# A nanobody against Hamiltosporidium ribosomal protein eL22

The target is large ribosomal subunit protein eL22 from Hamiltosporidium.

Target sequence: MSTIAAPKPLNNYEVDCSNLVKDNLLSVSEFLEFMQANMKINRKTNNLTENISLSTSGASLKIENISGVRVNKRYIKYLSNKFLYQKQLRDWVRVVSGGKECYKMEYFNVEKGKDE

Starting nanobody, numbered sequentially like the target: QVQLQESGGGLVQPGGSLRLSCAASGSVSNIWIMGWYRQAPGKQREPVAISFNTGLTFYAEPVKGRFTISRDNAQNKVYLQMNSLKPEDTAVYYCWLSLVGSITRSWGQGTQVTVSS

Predicted structure:
Amino acid sequence: MSTIAAPKPLNNYEVDCSNLVKDNLLSVSEFLEFMQANMKINRKTNNLTENISLSTSGASLKIENISGVRVNKRYIKYLSNKFLYQKQLRDWVRVVSGGKECYKMEYFNVEKGKDE
Amino acid sequence: QVQLQESGGGLVQPGGSLRLSCAASGSVSNIWIMGWYRQAPGKQREPVAISFNTGLTFYAEPVKGRFTISRDNAQNKVYLQMNSLKPEDTAVYYCWLSLVGSITRSWGQGTQVTVSS
Repeated sequence: MSTIAAPKPLNNYEVDCSNLVKDNLLSVSEFLEFMQANMKINRKTNNLTENISLSTSGASLKIENISGVRVNKRYIKYLSNKFLYQKQLRDWVRVVSGGKECYKMEYFNVEKGKDE
Repeated sequence: QVQLQESGGGLVQPGGSLRLSCAASGSVSNIWIMGWYRQAPGKQREPVAISFNTGLTFYAEPVKGRFTISRDNAQNKVYLQMNSLKPEDTAVYYCWLSLVGSITRSWGQGTQVTVSS
């Protein structure tokens, strides 16, 4: 009767925006606000705070699972691309794997001009 | 409501130079991106160069080192200095812009650039 089941592993995610933040093309706080407004849990927005904690860490967005609700890594990529589309960056930025449960925003098909 | 007027196209020999200009007018306040795309006959429109309102610029690989984009934010103009032109640069060049907060793009009518002996 005192048996406590082991907690299920929680899926936490990170989206590394450092390349774009460094170039002043977006801010992680703006991305966090977008995720708060657009992320759906069990087909509802506004169900987020009971299940998911969103925070910033440096130039990364952290998505931490509180309740063990299913959130696919692919869904994080989808939302990240939607944000890039709204910023008019989708033609030049891809969301690629950044390692275990991590995405990274990287430029593609372009070369930067001179900065400074 | 946004109008873009392009100029500077023409016929030039290989190795020559052209300077394209584009002026934006109308309901323009807070332009995010101004830039140039081009479309050669039978090809899809492709990016050439863009300038963000942060001063950052991007170039497509085939034009890097030969083309320079510059932007006059006070007059809402963008320029494309094209040096060392090659026959493969022959295309209609389109000016375009997007405003901060908008997902739509405004396009100019295009100006023909022809590089031929």

All structures here, and the effects of all sequence changes, are computed rather than measured.

## CDR2 and the target's L25 and W92

The first candidate combines I50→L, F52→K and F58→L. In the starting binder, I50 rests on target W92, F52 on L25 and L89, and F58 on W92, Y107, V110 and K112. Together, the substitutions seem to hurt predicted binding badly. Both leucines still reach W92, but K52 gives up L89 and hydrogen-bonds to the backbone of target N24, while binder W32 loses L25. A charge beside leucines is a plausible problem, though the three effects cannot be separated.

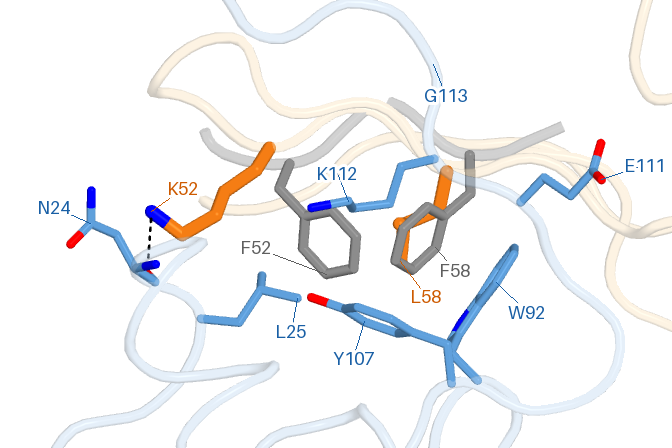
Binder F58→L and F52→K near target N24, L25, W92 and Y107, with old side chains gray, new ones orange and target residues blue. In every panel, a dashed line is a polar contact in that particular model; the text follows the consensus of the predictions, so the two can differ.

F52→Y alone adds a hydroxyl to the ring lying against target L25 and L89. Introduced into the binder, it severely compromises predicted affinity. Tyrosine keeps both contacts and hydrogen-bonds to the backbone of target Q88, but farther off, binder K64 loses its salt bridge to E111. Accommodating a polar group here may cost more than the new bond returns.

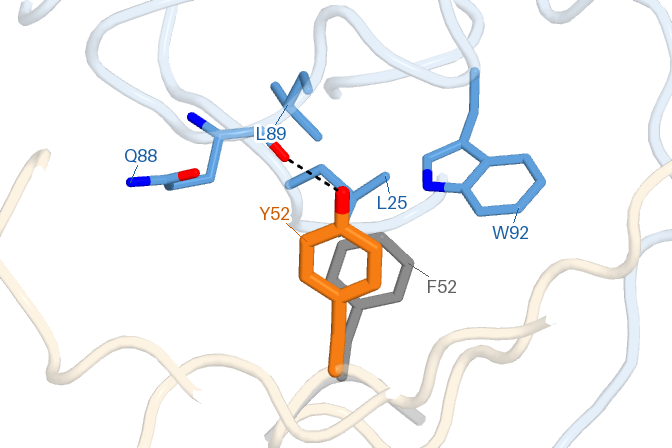
Binder F52→Y with target L25, Q88 and L89.

Next, I50→R replaces the isoleucine touching target W92. In the modelled complex, this is a strongly affinity-reducing change. No reliable binding arrangement emerges, perhaps because a long, charged side chain cannot fit where a compact hydrophobic one sat.

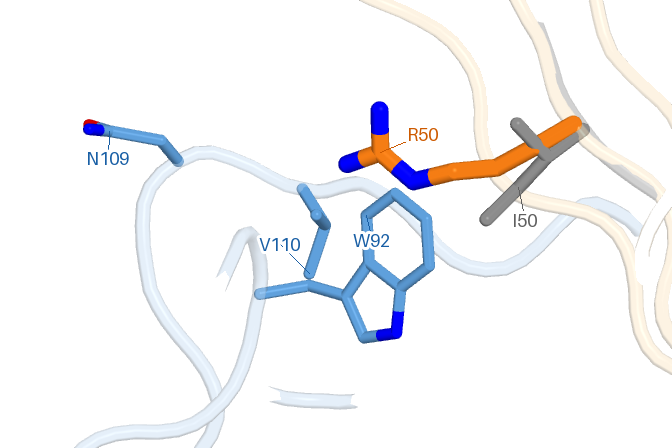
Binder I50→R near target W92, N109 and V110.

Another candidate carries I33→R, L56→I and Y59→F. Binder I33 touches target W92, L56 meets D23 and L25, and Y59 pairs its backbone with E111 while contacting G113. The combination looks very damaging to predicted binding. The nanobody's placement becomes uncertain, so there are no dependable contacts to single out a cause.

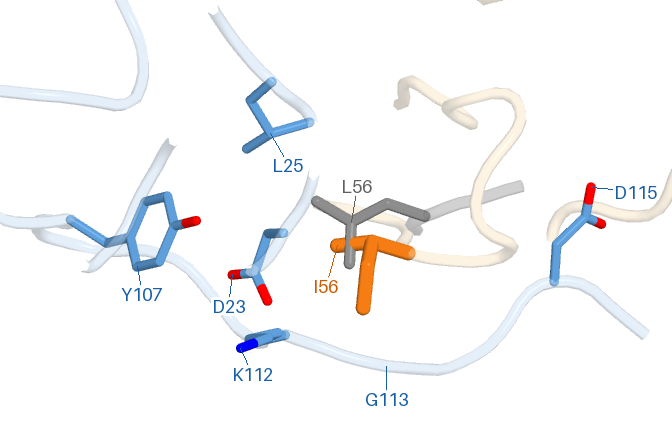
Binder L56→I near target D23, L25 and K112.

## Binder positions 56 and 58

L56→F puts a ring in place of the leucine against target D23 and L25. Predicted affinity falls. Phenylalanine retains both neighbors and also reaches target K112, so the contacts leave the decline unexplained. The ring may simply be a poorer fit.

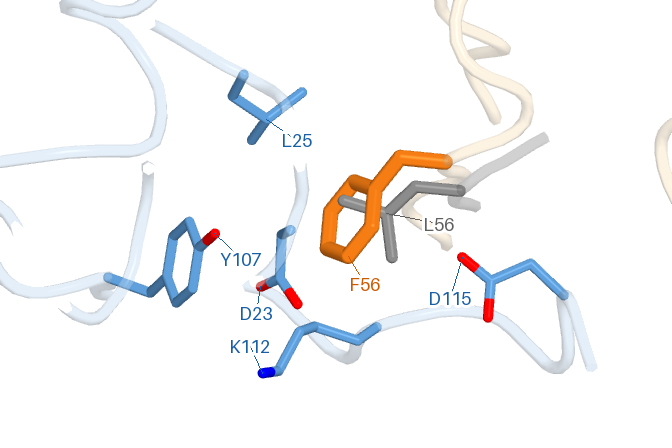
Binder L56→F with target D23, L25 and K112.

F58→Y comes together with two CDR3 substitutions, I103→T and R105→V. Binder F58 lies against target W92, Y107, V110 and K112, and I103 against Y85 and Q86. Both I103, through its backbone, and R105 hydrogen-bond to target Q88, and R105 forms a salt bridge with D91. This variant is predicted to be sharply affinity-reducing, and it has no convincing docked structure. Valine cannot make arginine's polar bonds, but any of the three could contribute.

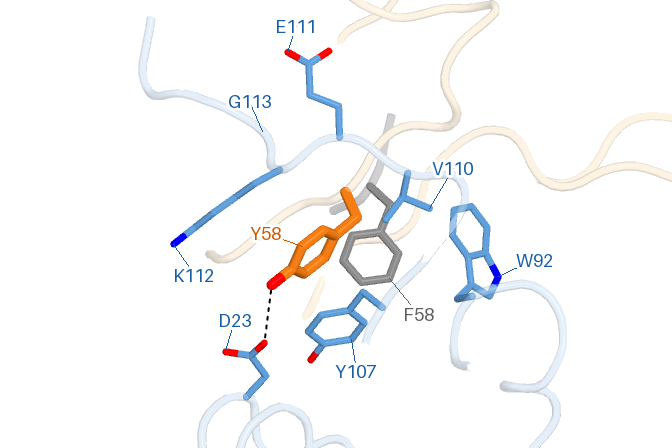
Binder F58→Y near target W92, Y107, V110 and K112.

F58→L now appears alone, removing the ring from that same patch of target W92, Y107, V110 and K112. It seems to help predicted binding and becomes the baseline. Leucine keeps all of these but V110. Binder E61 gains a backbone hydrogen bond with target N109 and no longer sits near the like-charged E111, although K64's salt bridge is lost. A smaller hydrophobic side chain may let the chains settle together more comfortably. The first candidate's loss therefore probably involves its other substitutions.

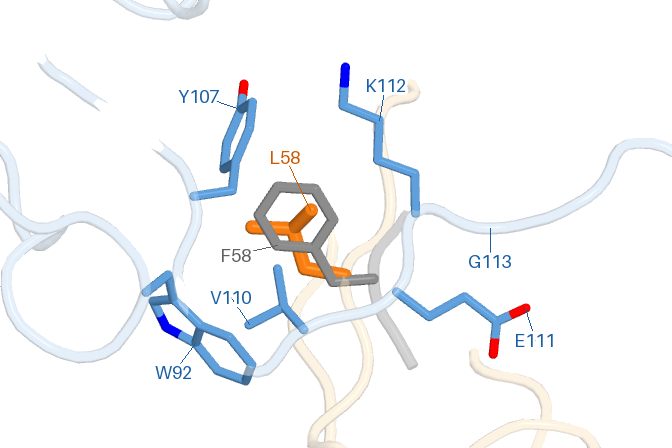
Binder F58→L with target W92, Y107, V110 and K112.

## CDR1, CDR2 and the loops facing them

I33→S shrinks a CDR1 residue that, in this baseline, touches target Q88. Introduced into the binder, it improves predicted affinity and is carried forward. Serine only grazes Q88, but binder W32 now leans on K87, and S98 gains a hydrogen bond to Q88 as I103 loses one. Removing bulk may give the neighbors room to fit this part of the target.

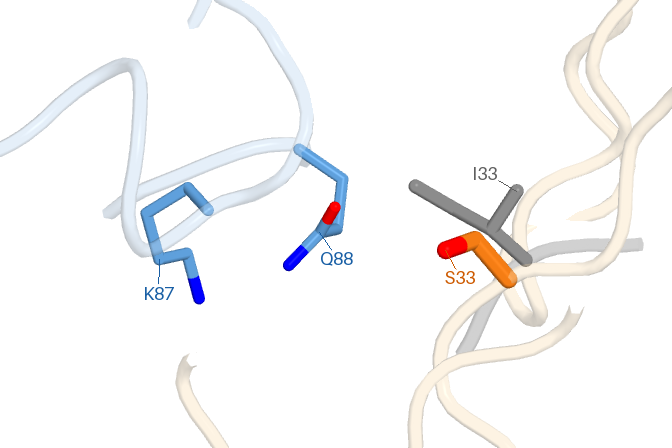
Binder I33→S beside target K87 and Q88.

The next candidate joins F52→R, L58→F and S102→G. Binder F52 covers target L25 and L89, L58 touches W92, Y107 and K112, and S102 just brushes Q86 and Q88. The modelled result is a large reduction in affinity, with no trustworthy arrangement of the chains. Charge at 52 and the restored ring at 58 are both suspects.

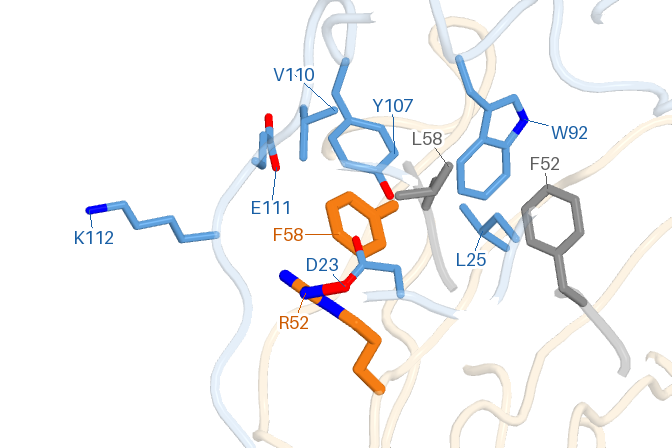
Binder L58→F and F52→R near target L25, W92 and Y107.

S33→T, F52→N and T57→S follow as a group. Binder S33 hardly meets target Q88, F52 sits on L25 and L89, and T57 hydrogen-bonds to the G113 backbone. The set appears to weaken predicted binding greatly. The nanobody shifts: N52 bonds to the backbone of target D23, T33 skims L25, S57 keeps only its backbone pairing with G113, and W32 leaves K87 and Q88. Losing the hydrophobic anchor at 52 could explain the movement, though it is not isolated here.

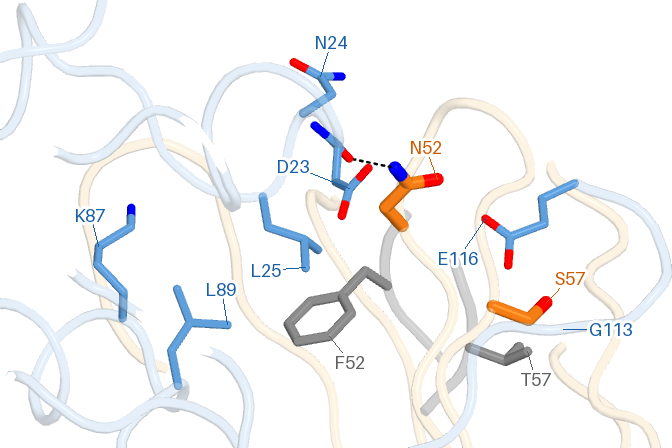
Binder T57→S and F52→N near target D23, L25, L89 and G113.

F52→R by itself exchanges the ring on target L25 and L89 for a charged chain. Predicted affinity is heavily compromised, and again the complex cannot be placed reliably. Arginine alone is enough to produce a loss like that of the earlier triple containing it, probably because these leucines need a nonpolar partner.

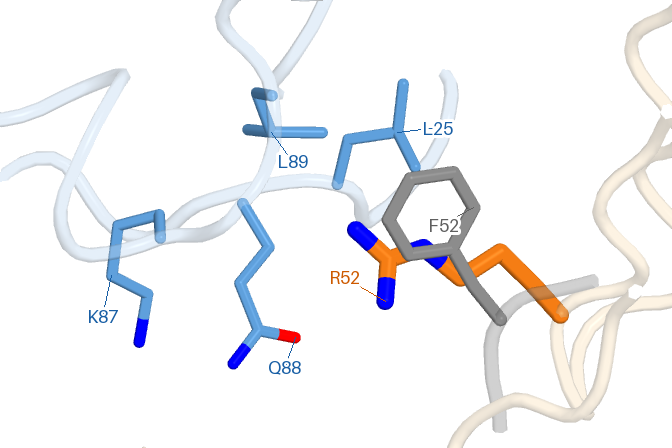
Binder F52→R near target L25 and L89.

T54→Y enlarges a small CDR2 residue resting on target N24. In the computed complex, this is a strongly affinity-reducing change. Tyrosine still touches N24, and binder S98 loses its hydrogen bond to target Q88. These modest differences do not explain so large a drop.

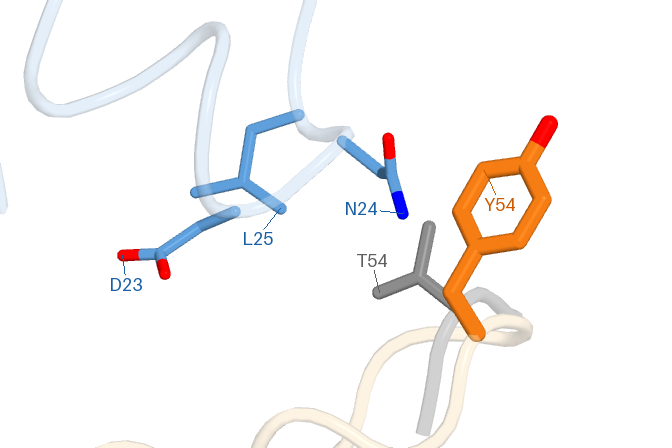
Binder T54→Y with target D23, N24 and L25.

## Around target Q88 and E111

Y59→L, S98→A and I103→T arrive in one candidate. Binder Y59 touches target E111 and pairs with its backbone, S98 contacts and hydrogen-bonds to Q88, and I103 rests on Q86. The trio seems to help predicted binding, and all three enter the baseline. L59 keeps the backbone pairing, A98 stays against Q88 without the hydrogen bond, T103 stays on Q86, and binder E61 gains contact with N109. Smaller side chains may ease the fit, but no single substitution can take the credit.

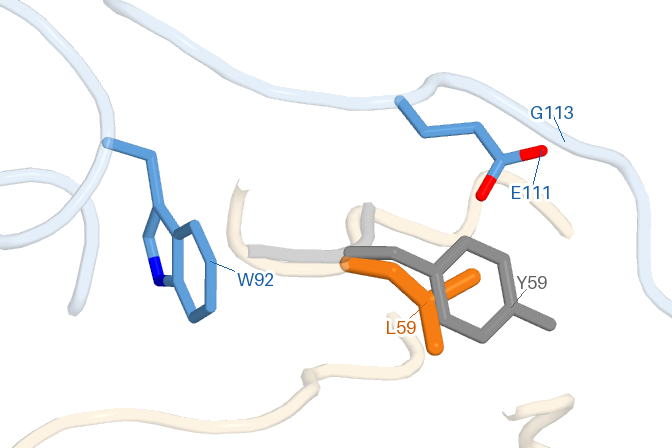
Binder Y59→L near target W92, E111 and G113.

R105→K changes the residue that contacts and hydrogen-bonds to target Q88 and forms a salt bridge with D91. Predicted affinity is essentially conserved, and the baseline keeps arginine. Lysine preserves both Q88 interactions without the salt bridge, which suggests that the bridge is dispensable.

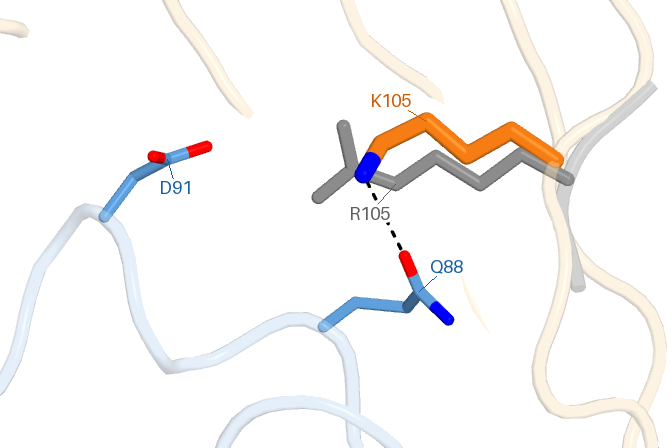
Binder R105→K with target Q88 and D91.

L58→S shortens the leucine, which now lies against target W92, Y107, V110 and K112. The variant is predicted to be greatly affinity-reducing. Serine keeps only W92 from that group and hydrogen-bonds to the backbone of target F108. The nanobody moves, pulling its L56 off L25 and breaking W32's bond to K87. Although leucine outdoes phenylalanine here, serine is probably too small and polar to fill the patch.

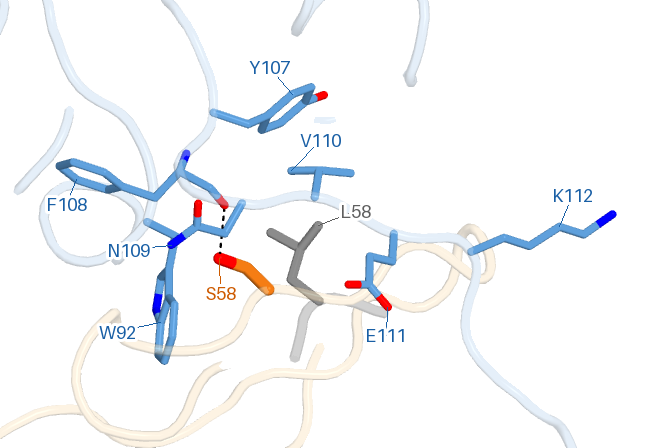
Binder L58→S with target W92, Y107, F108 and V110.

R105→N places a short, neutral side chain where arginine reaches target Q88 and D91. This seems to hurt predicted binding. Asparagine makes only a glancing contact with Q88 and none with D91. Since lysine is tolerated, the position likely needs the length to engage Q88, perhaps helped by a positive charge.

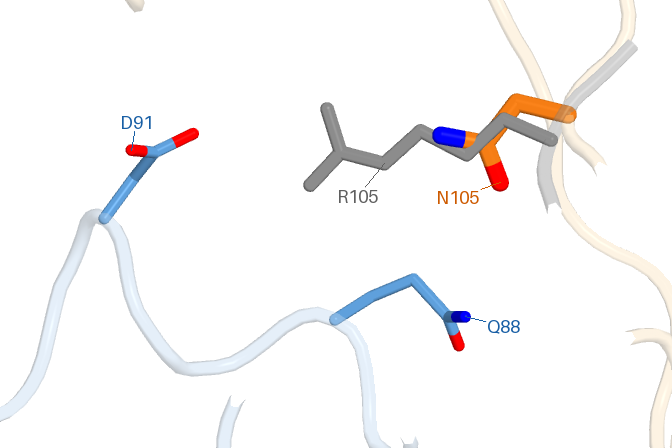
Binder R105→N with target Q88 and D91.

## The hydrophobic face of CDR2

F52→L, N53→I and L56→I make up another candidate. Binder F52 touches target L25 and L89, N53 has no consistent partner, and L56 meets D23 and L25. Together they leave predicted affinity far lower. Yet L52 and I56 keep those neighbors, I56 adds target K114, and I53 still finds no steady contact. The contacts offer no clear explanation, but hydrophobicity alone is evidently not enough for this loop.

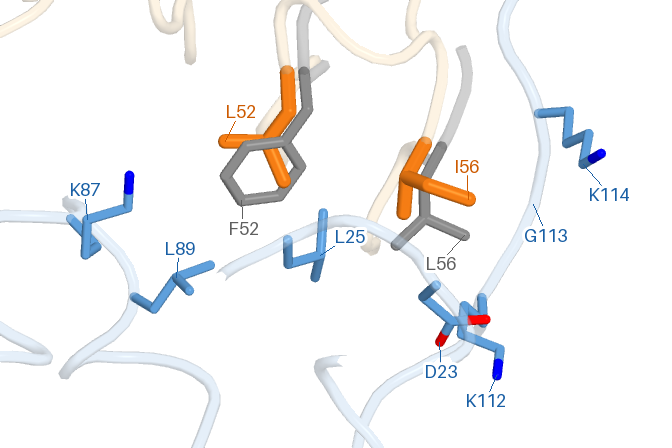
Binder L56→I and F52→L with target D23, L25, L89 and K114.

I50→W sets a large aromatic side chain where isoleucine meets target W92. For the modelled complex, it is a severely affinity-reducing change. Tryptophan touches both D91 and W92, while binder G65 loses its backbone hydrogen bond to target E111. Taken with the arginine result, this suggests that position 50 has little spare room.

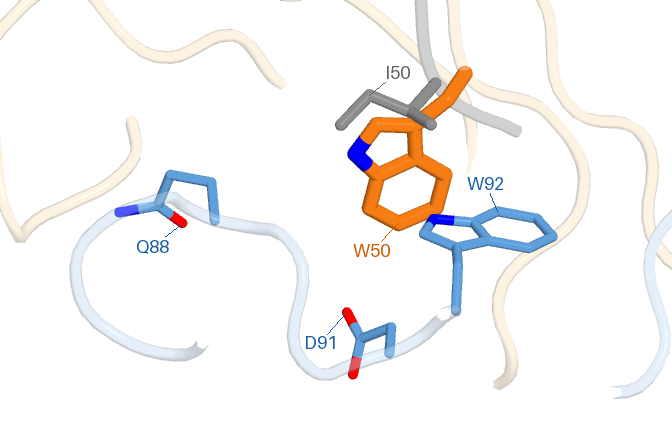
Binder I50→W with target Q88, D91 and W92.

## The whole interface

The best design carries I33→S, F58→L, Y59→L, S98→A and I103→T. Its interface is modelled with confidence, and it is predicted to bind far better than the starting nanobody.

Final sequence: QVQLQESGGGLVQPGGSLRLSCAASGSVSNIWSMGWYRQAPGKQREPVAISFNTGLTLLAEPVKGRFTISRDNAQNKVYLQMNSLKPEDTAVYYCWLALVGSTTRSWGQGTQVTVSS

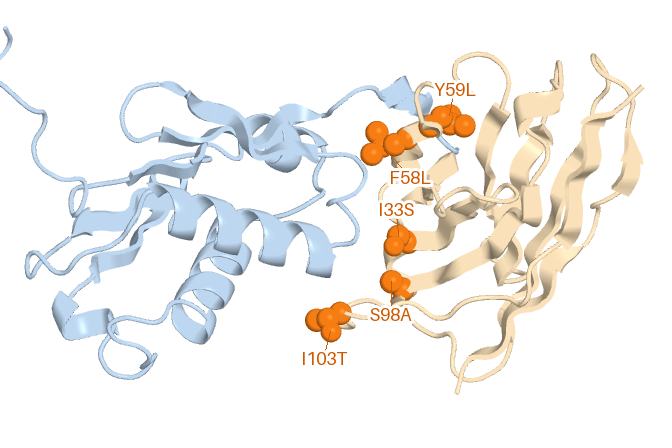
The final complex, with the target pale blue, the binder pale orange and side chains that differ from the start as orange spheres.

The predictions favor a closely sized hydrophobic face on CDR2. That means isoleucine at 50 against target W92, phenylalanine at 52 against L25 and L89, leucine at 56 against D23 and L25, and leucine at 58 against W92, Y107, V110 and K112. Alongside, the backbones of binder residues 55, 57, 59 and 61 hydrogen-bond with target D115, G113, E111 and N109.

Around target K87 and Q88, the modelled interface rests on binder W32, with a small residue at 33 and a long, basic one at 105, either arginine or lysine. Leucine at 59, alanine at 98 and threonine at 103 are favored as a set.

The predictions argue against arginine or tryptophan at 50, added charge or a hydroxyl at 52, aromatic rings at 54 and 56, and short polar residues at 58 and 105. Several of these add contacts and still fare worse, so this target appears to reward fit more than extra touching surface.